# Mutating a minibinder against a phage head closure protein

The target is a phage head closure protein from Lactobacillaceae, possibly a single domain of it.

Target sequence: MAKSKAQTTNSLKYSGELLELISGTDSDDRPVKKWKLKRKLWFEELGVTAQDKYLSKQAKTDVVYKIGIRLDKSITEKASHIKIDGVTYLITRIYTDRPNNRMELSLNYVD

Starting binder: SPISKYMWVLDEMEDDLPESMKEDFFEMMDLILKYQAGRATRRERRRIRRYARMMAREMERQGKRRYARVAREVARIVQ

A model of the two together, with the target as the first chain:
């Protein structure tokens, strides 16, 4: 059962880092892909609901954290990670609320 | 905290800041969080105020009165 509830009152109270996947080379000129800090972001914590868990299980994944940020069209599930308090999360689902200039990110641990 | 209600507005203001101010904006936001946790030094509080006033003047120049008012209020609150 999810421990979090939907945030009802608070603003952006937390900070994190948006990482982006970039192509590069290592010190031996071998091609690698790596996660690089793109920018800082501020977020509100949202509750992970039973519906969120259900949808995640149907997609054969999980959700452990859900955050709200201002809309950023550059964020994608495949090329973006979120780092919070030293822990890196992958994005399993993105919901956009264009009229309010917001988006919600469903996050799971990177393994 | 008295700044909490302004945080979304400050975040939205970033989109209208010139590129040259965005690094300062990110530092201001980090310092505000530090201030809310009670860990900002006197020098850091002064930096928040200076950044906020600079951004308020820019928003005023652009005619963005809501953002300018919020930034000035942040500068007034941070002691």
């Amino acid at each position: 059962m999810a421990k979090s509830k939907a945030q009802t009152t608070n603003s952006l109270k937390y900070s994190g880092e948006l990482l982006e996947l970039i192509s590069g080379t290592d010190s031996d000129d071998r091609p690698v892909k790596k996660w690089k800090l793109k920018r800082k972001l501020w977020f509100e914590e949202l509750g992970v609901t039973a519906q969120d868990k259900y949808l995640s299980k149907q997609a054969k994944t999980d959700v452990v954290y859900k955050i709200g940020i201002r809309l950023d069209k550059s964020i994608t599930e495949k090329a973006s990670h979120i780092k919070i308090d030293g822990v890196t999360y992958l994005i399993t689902r993105i919901y956009t609320d264009r009229p309010n200039n917001r988006m919600e990110l469903s996050l799971n641990y990177v393994d | 905290s008295p700044i909490s209600k302004y945080m979304w507005v400050l975040d939205e203001m970033e989109d209208d800041l010139p590129e040259s101010m965005k690094e300062d904006f990110f530092e201001m936001m980090d310092l505000i969080l530090k201030y809310q946790a009670g860990r900002a030094t006197r020098r850091e509080r002064r930096r928040i105020r200076r950044y906020a006033r600079m951004m308020a003047r820019e928003m005023e120049r652009q005619g963005k009165r809501r953002y300018a008012r919020v930034a000035r209020e942040v500068a007034r609150i941070v002691q």

All structures and binding changes described here are computed predictions, and none has been checked by measurement.

## Trial 1: Ser4Thr

The binder's Ser4, in helix 1, makes a backbone hydrogen bond with target Ser11. Ser4Thr is predicted to make the binder hold the target no differently. Threonine keeps the bond and also rests against Ser11, but its extra methyl group seems to add little. The starting design remains the running best.

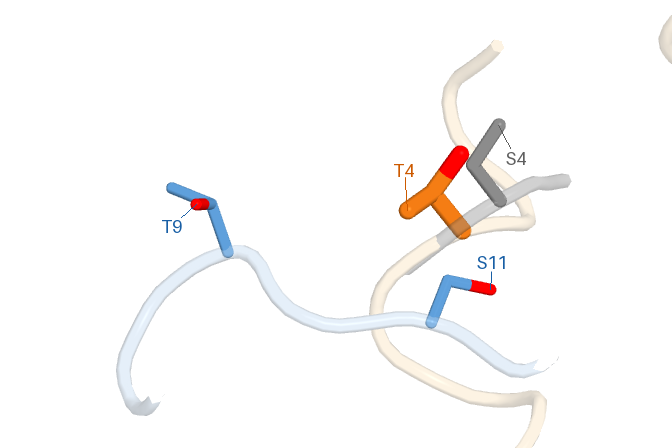
Ser4Thr near target Thr9 and Ser11, with the old side chain in gray, the new one in orange and target residues in blue. Only one of the repeated predictions is pictured each time, with dashes for its possible hydrogen bonds; the text counts only contacts that most of the models share.

## Trial 2: Asp11Trp + Asp30Asn + Leu33Val

The binder's Asp11 touches target Leu12 and holds Arg70 through a salt bridge and a backbone hydrogen bond. In helix 2, Asp30 pairs with target Lys40, and Leu33 lies against target Trp42.

If we introduce these mutations, we see much looser predicted binding, with no reliable model of the complex. Added bulk, lost charges or a shorter hydrophobic side chain could each be responsible. The set is dropped.

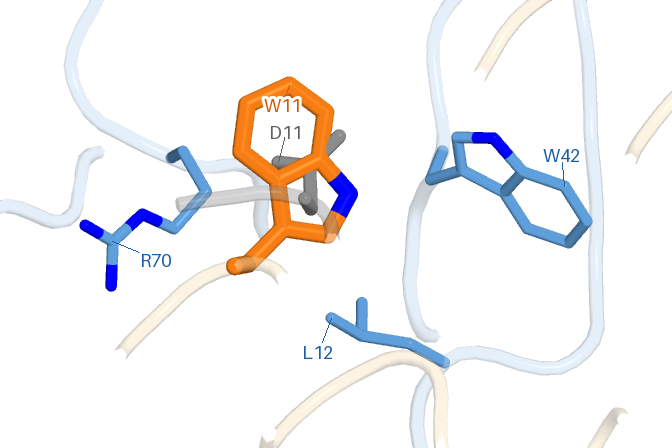
Asp11Trp with target Leu12, Trp42 and Arg70.

## Trial 3: Ala37Lys

The binder's Ala37, in helix 2, has no lasting contact with the target. Following Ala37Lys, predicted binding is enhanced, and this variant becomes the running best. The new lysine only grazes target Lys13, another positive residue, so the contacts do not explain the gain.

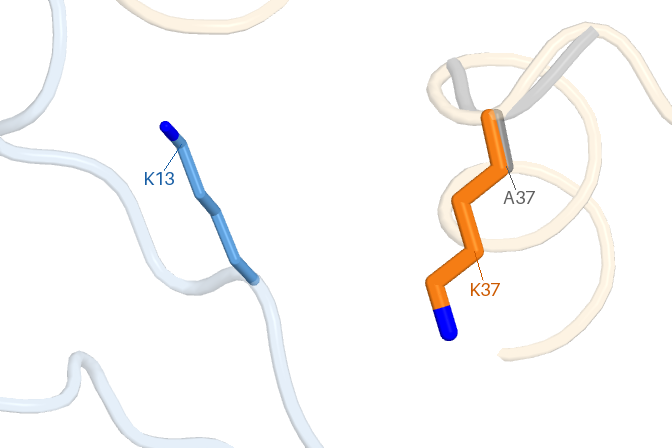
Ala37Lys beside target Lys13, with the old binder superposed on the new pose.

## Trial 4: Glu12Pro

The binder's Glu12, in helix 1, lightly brushes target Arg70, Asn101 and Arg102. If you make Glu12Pro, predicted binding goes down, and the binder's placement becomes uncertain. Proline lacks the backbone NH that a helix needs, so it may distort helix 1, besides removing a negative charge near the arginines. Glu12 stays.

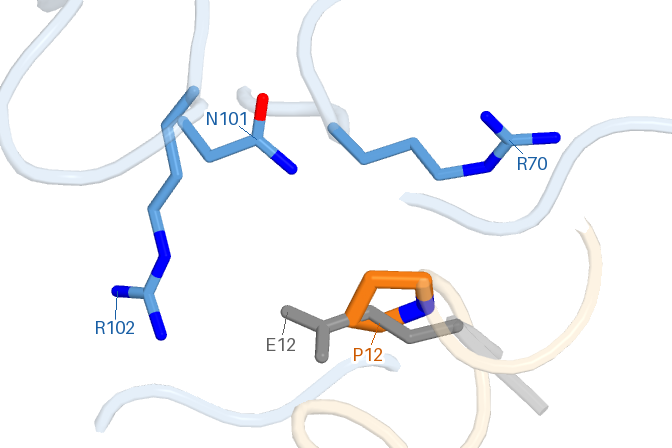
Glu12Pro with target Arg70, Asn101 and Arg102.

## Trial 5: Trp8Tyr

The binder's Trp8, in helix 1, nestles among target Leu12, Glu44, Ile69, Arg70 and Arg102. Introduced into the running best, Trp8Tyr is a neutral change for predicted binding.

Tyrosine loses touch with Leu12, keeps the other neighbors and forms a hydrogen bond to Glu44. The binder's Glu12 also gains one to target Asn101. These polar gains may simply offset the smaller ring, and the mutation is not kept here.

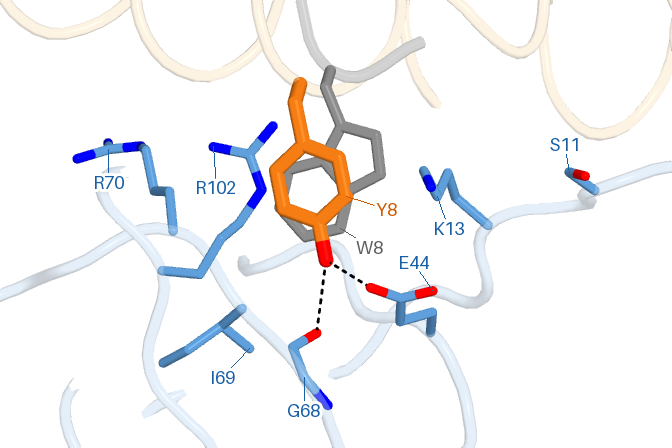
Trp8Tyr among target Glu44, Ile69, Arg70 and Arg102.

## Trial 6: Ser4Gly + Trp8Tyr + Phe26Asp

The binder's Ser4 still bonds to target Ser11, Trp8 sits between target Leu12 and the strands around Ile69, and Phe26, in helix 2, leans on target Trp42. Together, the mutations are predicted to make the binder grip the target far better, giving a new running best.

Gly4 barely reaches Ser11. Tyr8 keeps the tryptophan's neighbors and hydrogen-bonds to target Glu44 and the Gly68 backbone. Asp26 lies against Trp42 and target Lys40, whose positive charge may suit it. Elsewhere, the binder's Phe25 now meets Trp42, and Glu12 bonds to target Asn101. Since Trp8Tyr alone was neutral, the gain probably needs at least one of the other mutations, perhaps to let the helices settle differently.

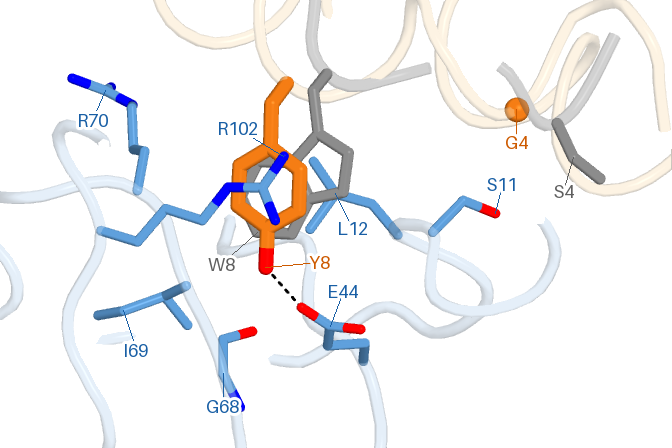
Trp8Tyr and Ser4Gly with target Ser11, Leu12, Glu44, Gly68 and Arg70.

## Trial 7: Asp11Ala + Tyr51Leu + Met55Leu

The binder's Asp11 touches target Leu12 and has its salt bridge and backbone bond with Arg70. Tyr51 and Met55, in helix 3, make no steady target contact. If we introduce this set, the predicted result is tighter binding, and all three join the running best.

Ala11 simply rests on Arg70, and neither leucine engages the target. The binder's Glu14 gains a salt bridge to target Arg39, Gln36 bonds to target Ser11, and Glu12 sits closer against target Asn101. Alanine and leucine both favor helices, which may help, though no single mutation can be credited. The Asp11 salt bridge appears dispensable.

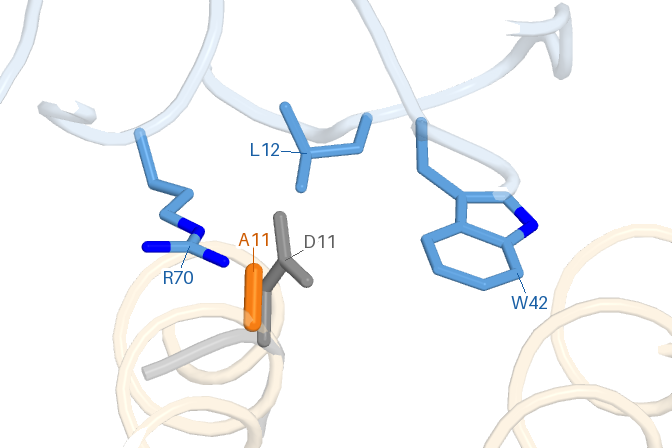
Asp11Ala with target Leu12, Trp42 and Arg70.

## Trial 8: Asp16Tyr + Arg45Lys + Val70Ala

The binder's Asp16, Arg45 and Val70 lie in helices 1, 3 and 4, all without stable target contacts. Following these mutations, predicted binding is essentially unaltered. The replacements also stay clear of the target, which probably explains it. The binder's Gln36 loses a hydrogen bond to the target's Leu12 backbone at no evident cost. The running best stands.

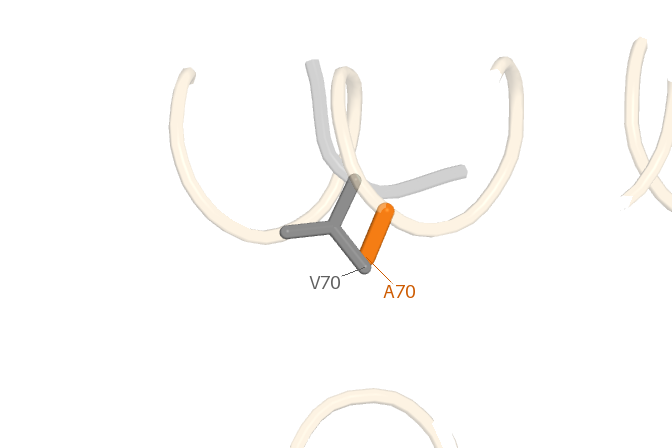
Val70Ala in the binder, with no target residue close enough to draw.

## Trial 9: Lys5Pro

The binder's Lys5, near the start of helix 1, does not engage the target. If you make Lys5Pro, predicted binding stays put. The proline just skims target Asn10. Helices accommodate proline more readily at their beginning, which may be why it is tolerated here and not at position 12. It is not carried forward.

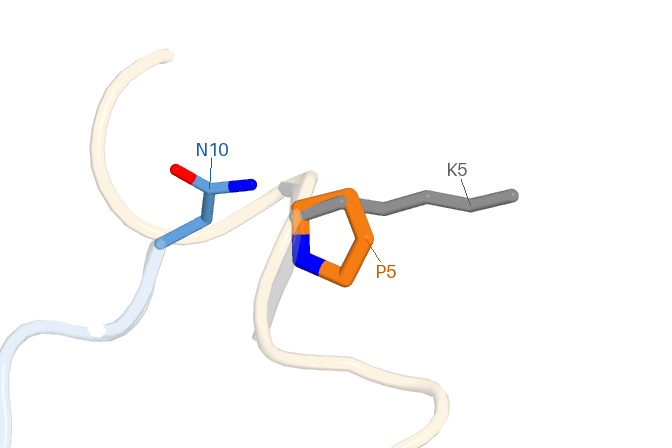
Lys5Pro next to target Asn10.

## Trial 10: Tyr8Lys + Glu14Gln + Leu33Met

The binder's Tyr8 fills the site by target Ile69 and bonds to Glu44 and Gly68. Glu14 pairs with target Arg39 and Arg70, while Leu33 covers target Lys13, Tyr14, Ser15 and Trp42.

Introduced together, the mutations are a major setback for predicted binding, yield no trustworthy pose and are discarded. Swapping a ring for a positive charge near target Arg70 and Arg102 is a plausible cause, but it is not tested alone.

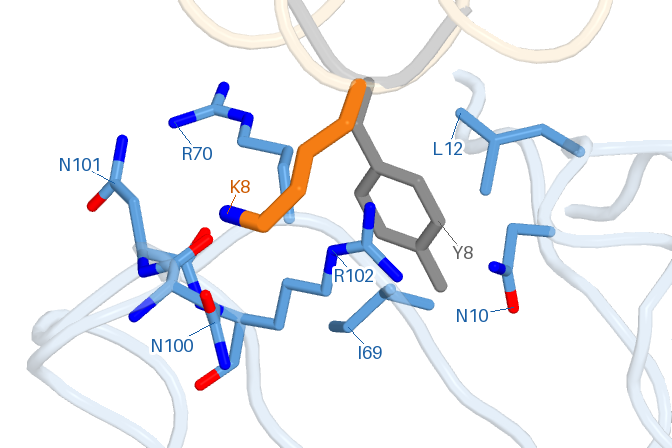
Tyr8Lys near target Leu12, Ile69, Arg70 and Arg102, with the variant laid onto the earlier design's pose.

## Trial 11: Glu14Gly + Met29Ile + Gln36Ile

The binder's Glu14 bridges target Arg39 and Arg70. In helix 2, Met29 lies on target Trp42, and Gln36 hydrogen-bonds to target Ser11 and the Leu12 backbone.

This combination is predicted to make the binder bind far worse, with no dependable pose. Glycine may loosen helix 1, and isoleucine can mimic neither methionine's flexible reach nor glutamine's hydrogen bonds. None is kept.

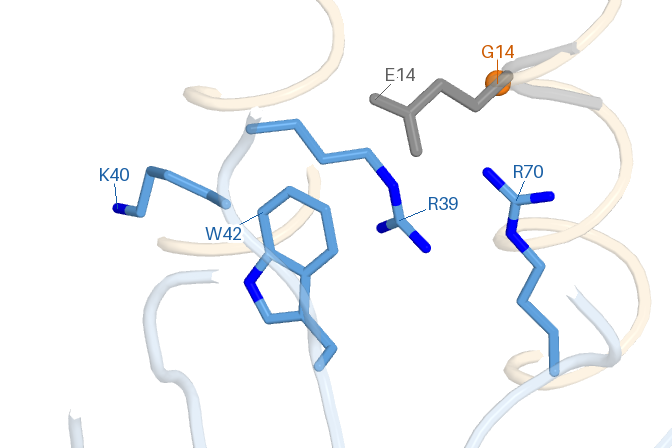
Glu14Gly near target Arg39, Lys40, Trp42 and Arg70, with the variant overlaid on the earlier design's pose.

## Trial 12: Tyr8Phe + Ala11Lys + Glu14Ser

In helix 1, the binder's Tyr8 bonds to target Glu44 and Gly68, Ala11 rests on target Arg70, and Glu14 pairs with that arginine and Arg39.

If we introduce these changes, we see much looser predicted binding and no settled complex. Phenylalanine lacks tyrosine's hydroxyl, and the other mutations make the surface facing Arg70 more positive. Either effect could matter, and the running best is unchanged.

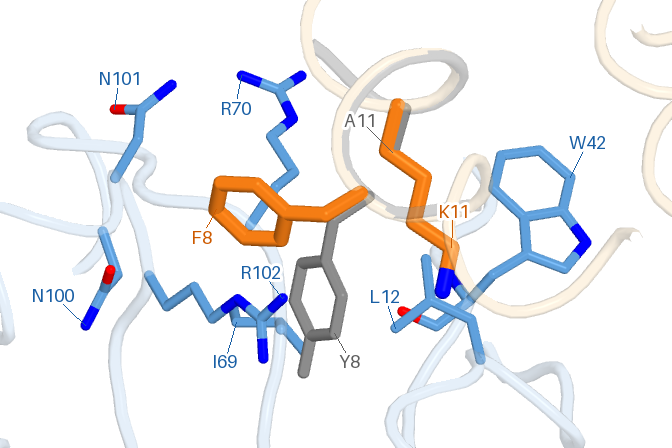
Tyr8Phe and Ala11Lys near target Leu12, Ile69, Arg70 and Arg102, with the variant placed on the earlier design's pose.

## Trial 13: Phe25Leu + Met29Ile + Leu33Ile

The binder's Phe25, Met29 and Leu33 line one face of helix 2 against target Trp42, with Leu33 also reaching target Lys13, Tyr14 and Ser15.

Following these mutations, predicted binding is sharply reduced, and no pose is convincing. Every replacement is hydrophobic, so shape seems to matter too. Isoleucine branches close to the backbone and may fit poorly against Trp42. The old residues stay.

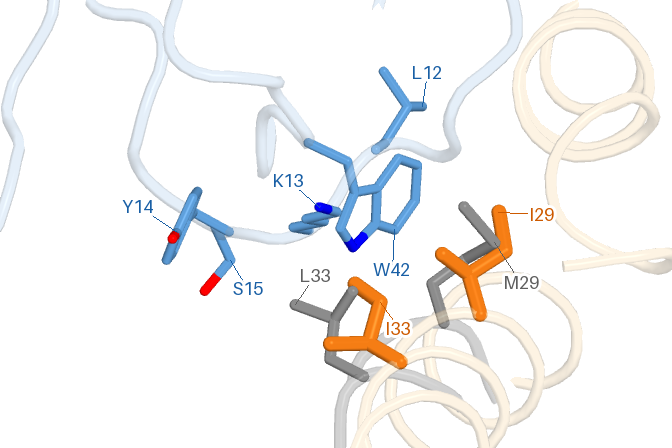
Leu33Ile and Met29Ile with target Lys13, Tyr14, Ser15 and Trp42.

## Trial 14: Ala11Arg + Glu14Phe + Met29Val

The binder's Ala11 and Glu14 both meet target Arg70, Glu14 also reaches Arg39, and Met29 touches target Trp42. If you make these mutations, predicted binding drops steeply, leaving the pose unresolved. Arginine may crowd and repel Arg70, and valine may fall short of Trp42, but their effects cannot be separated. The set is rejected.

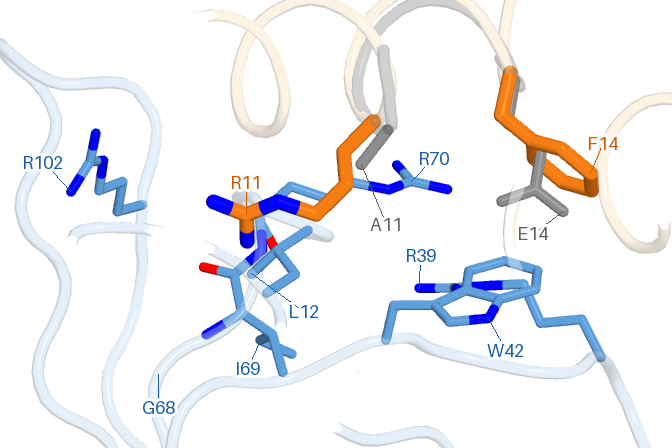
Ala11Arg and Glu14Phe near target Leu12, Arg39, Trp42 and Arg70, with the variant superposed on the earlier design's pose.

## Trial 15: Glu14Arg

Here the binder's Glu14, with its salt bridges to target Arg39 and Arg70, is changed by itself. Introduced into the running best, Glu14Arg is a neutral change for predicted binding and is not adopted.

The new arginine lies against Arg39 despite their like charges, and the binder's Gln36 loses its bond to the target's Leu12 backbone. Glu14's salt bridges thus seem to contribute little, or the new packing makes up for them. Losing this charge is unlikely by itself to explain trials 10, 11, 12 and 14.

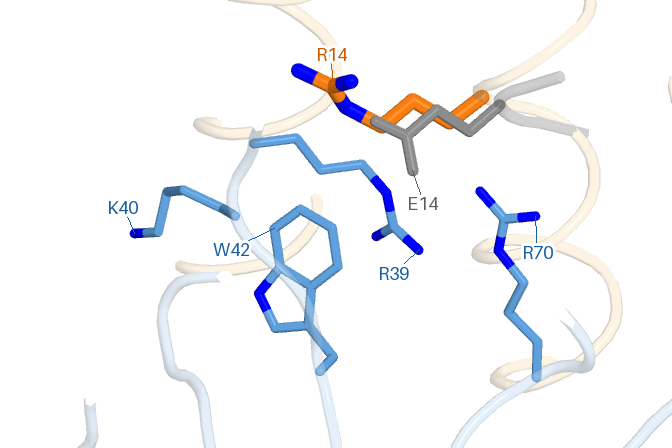
Glu14Arg with target Arg39, Lys40, Trp42 and Arg70.

## Trial 16: Tyr8Trp + Met29Asn + Leu33Gln

The binder's Tyr8 occupies the site by target Glu44 and Ile69, while Met29 and Leu33 cover target Trp42. These mutations are predicted to make the binder attach far less well, with no credible pose, and are dropped. Tryptophan matched tyrosine at position 8 in an earlier background, so suspicion falls more on the polar amides facing Trp42.

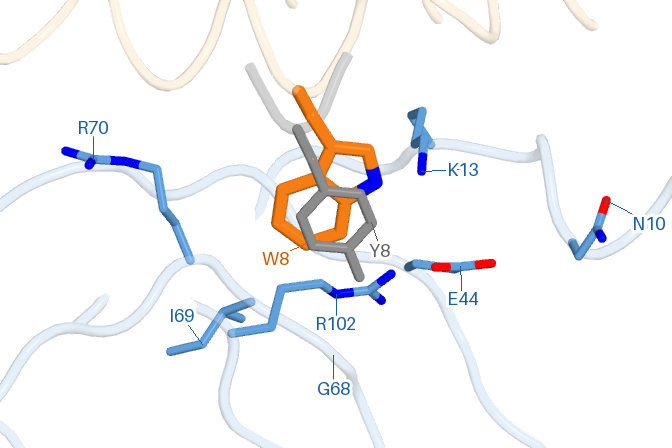
Tyr8Trp among target Glu44, Gly68, Ile69, Arg70 and Arg102.

## Trial 17: Glu14Met + Asp15Asn + Gln36His

The binder's Glu14 and Asp15 both pair with target Arg70, Glu14 also with Arg39, and Gln36 bonds to the target's Ser11 and Leu12.

If we introduce this set, predicted binding is much looser and the placement unreliable. Arg70 may cope with losing Glu14 but not Asp15 as well, though histidine could also fit badly at position 36. The running best stands.

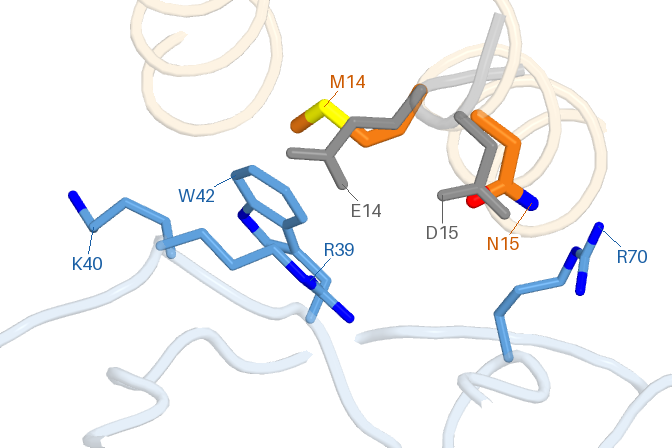
Glu14Met and Asp15Asn with target Arg39, Lys40, Trp42 and Arg70.

## Trial 18: Glu12His + Asp15Gln + Leu33Phe

The binder's Glu12 touches and hydrogen-bonds to target Asn101, Asp15 pairs with target Arg70, and Leu33 spans target Lys13, Tyr14, Ser15 and Trp42. Following these mutations, predicted binding is greatly reduced, so they are not kept.

The new contacts look respectable. His12 bonds to Asn101 and touches target Arg70 and Leu71, Gln15 and the Ala11 backbone bond to Arg70, and Phe33 trades target Ser15 for Leu12. However, the binder's Glu14, Asp30 and Gln36 lose their links to target Arg39, Trp42 and Ser11, respectively. Lost negative charge and a shifted fit may outweigh the additions.

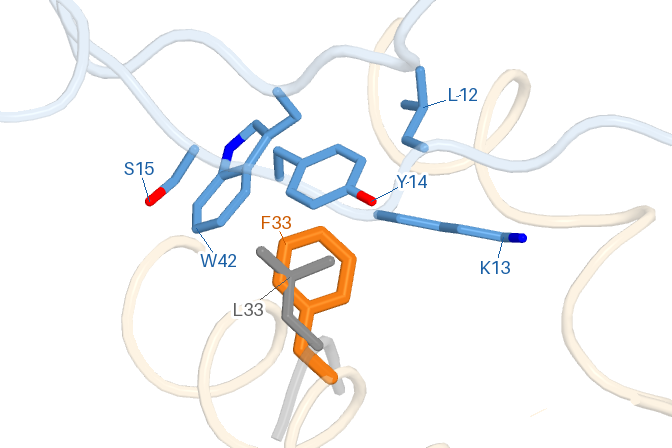
Leu33Phe with target Leu12, Lys13, Tyr14, Ser15 and Trp42.

## Trial 19: Glu12Lys

The binder's Glu12, hydrogen-bonded to target Asn101, now has its charge reversed. If you make Glu12Lys, predicted binding goes down sharply, and glutamate is retained.

Lys12 gives up Asn101 and sits near the like charge of target Arg70, while the binder's Leu33 slips off target Ser15. Repulsion and the lost bond probably both contribute. Proline and histidine, also seen in poorer variants, likewise remove this negative charge.

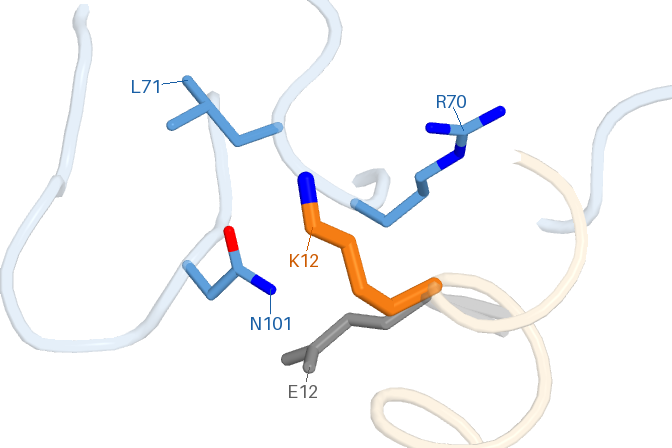
Glu12Lys with target Arg70, Leu71 and Asn101.

## The final design

The best design overall comes from trial 7 and carries Ser4Gly + Trp8Tyr + Asp11Ala + Phe26Asp + Ala37Lys + Tyr51Leu + Met55Leu. It is predicted to bind far better than the starting design, with a confidently modelled interface.

Final binder: SPIGKYMYVLAEMEDDLPESMKEDFDEMMDLILKYQKGRATRRERRRIRRLARMLAREMERQGKRRYARVAREVARIVQ

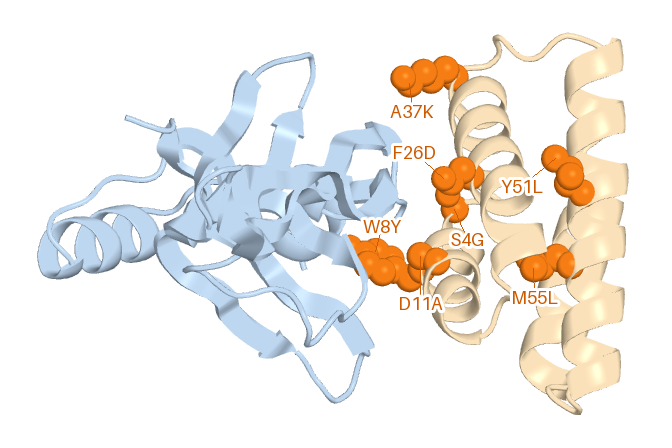
The final complex, with the target in pale blue, the binder in pale orange and side chains that differ from the start as orange spheres.

## What this target wants from a binder

On binder helix 1, the predictions favor an aromatic residue at position 8, among target Leu12, Glu44, Ile69, Arg70 and Arg102. Tyrosine adds hydrogen bonds there, and the neighboring Met7 touches Leu12. Around Arg70 they favor a small residue at position 11, glutamate at 12 reaching target Asn101, and aspartate at 15. Position 14 is more forgiving, accepting glutamate or arginine.

On helix 2, they favor Phe25, Met29 and Leu33 against target Trp42, bordered by Asp26 and Asp30 near target Lys40, with Gln36 bonding to the target's Ser11 loop. Lys37 helps for reasons that remain unclear.

The clearest things to avoid are lysine and proline at binder position 12. Large side chains at 11 and substitutions at 29 or 33, even hydrophobic ones, also look unfavorable in the predictions, although that evidence comes only from combined mutations.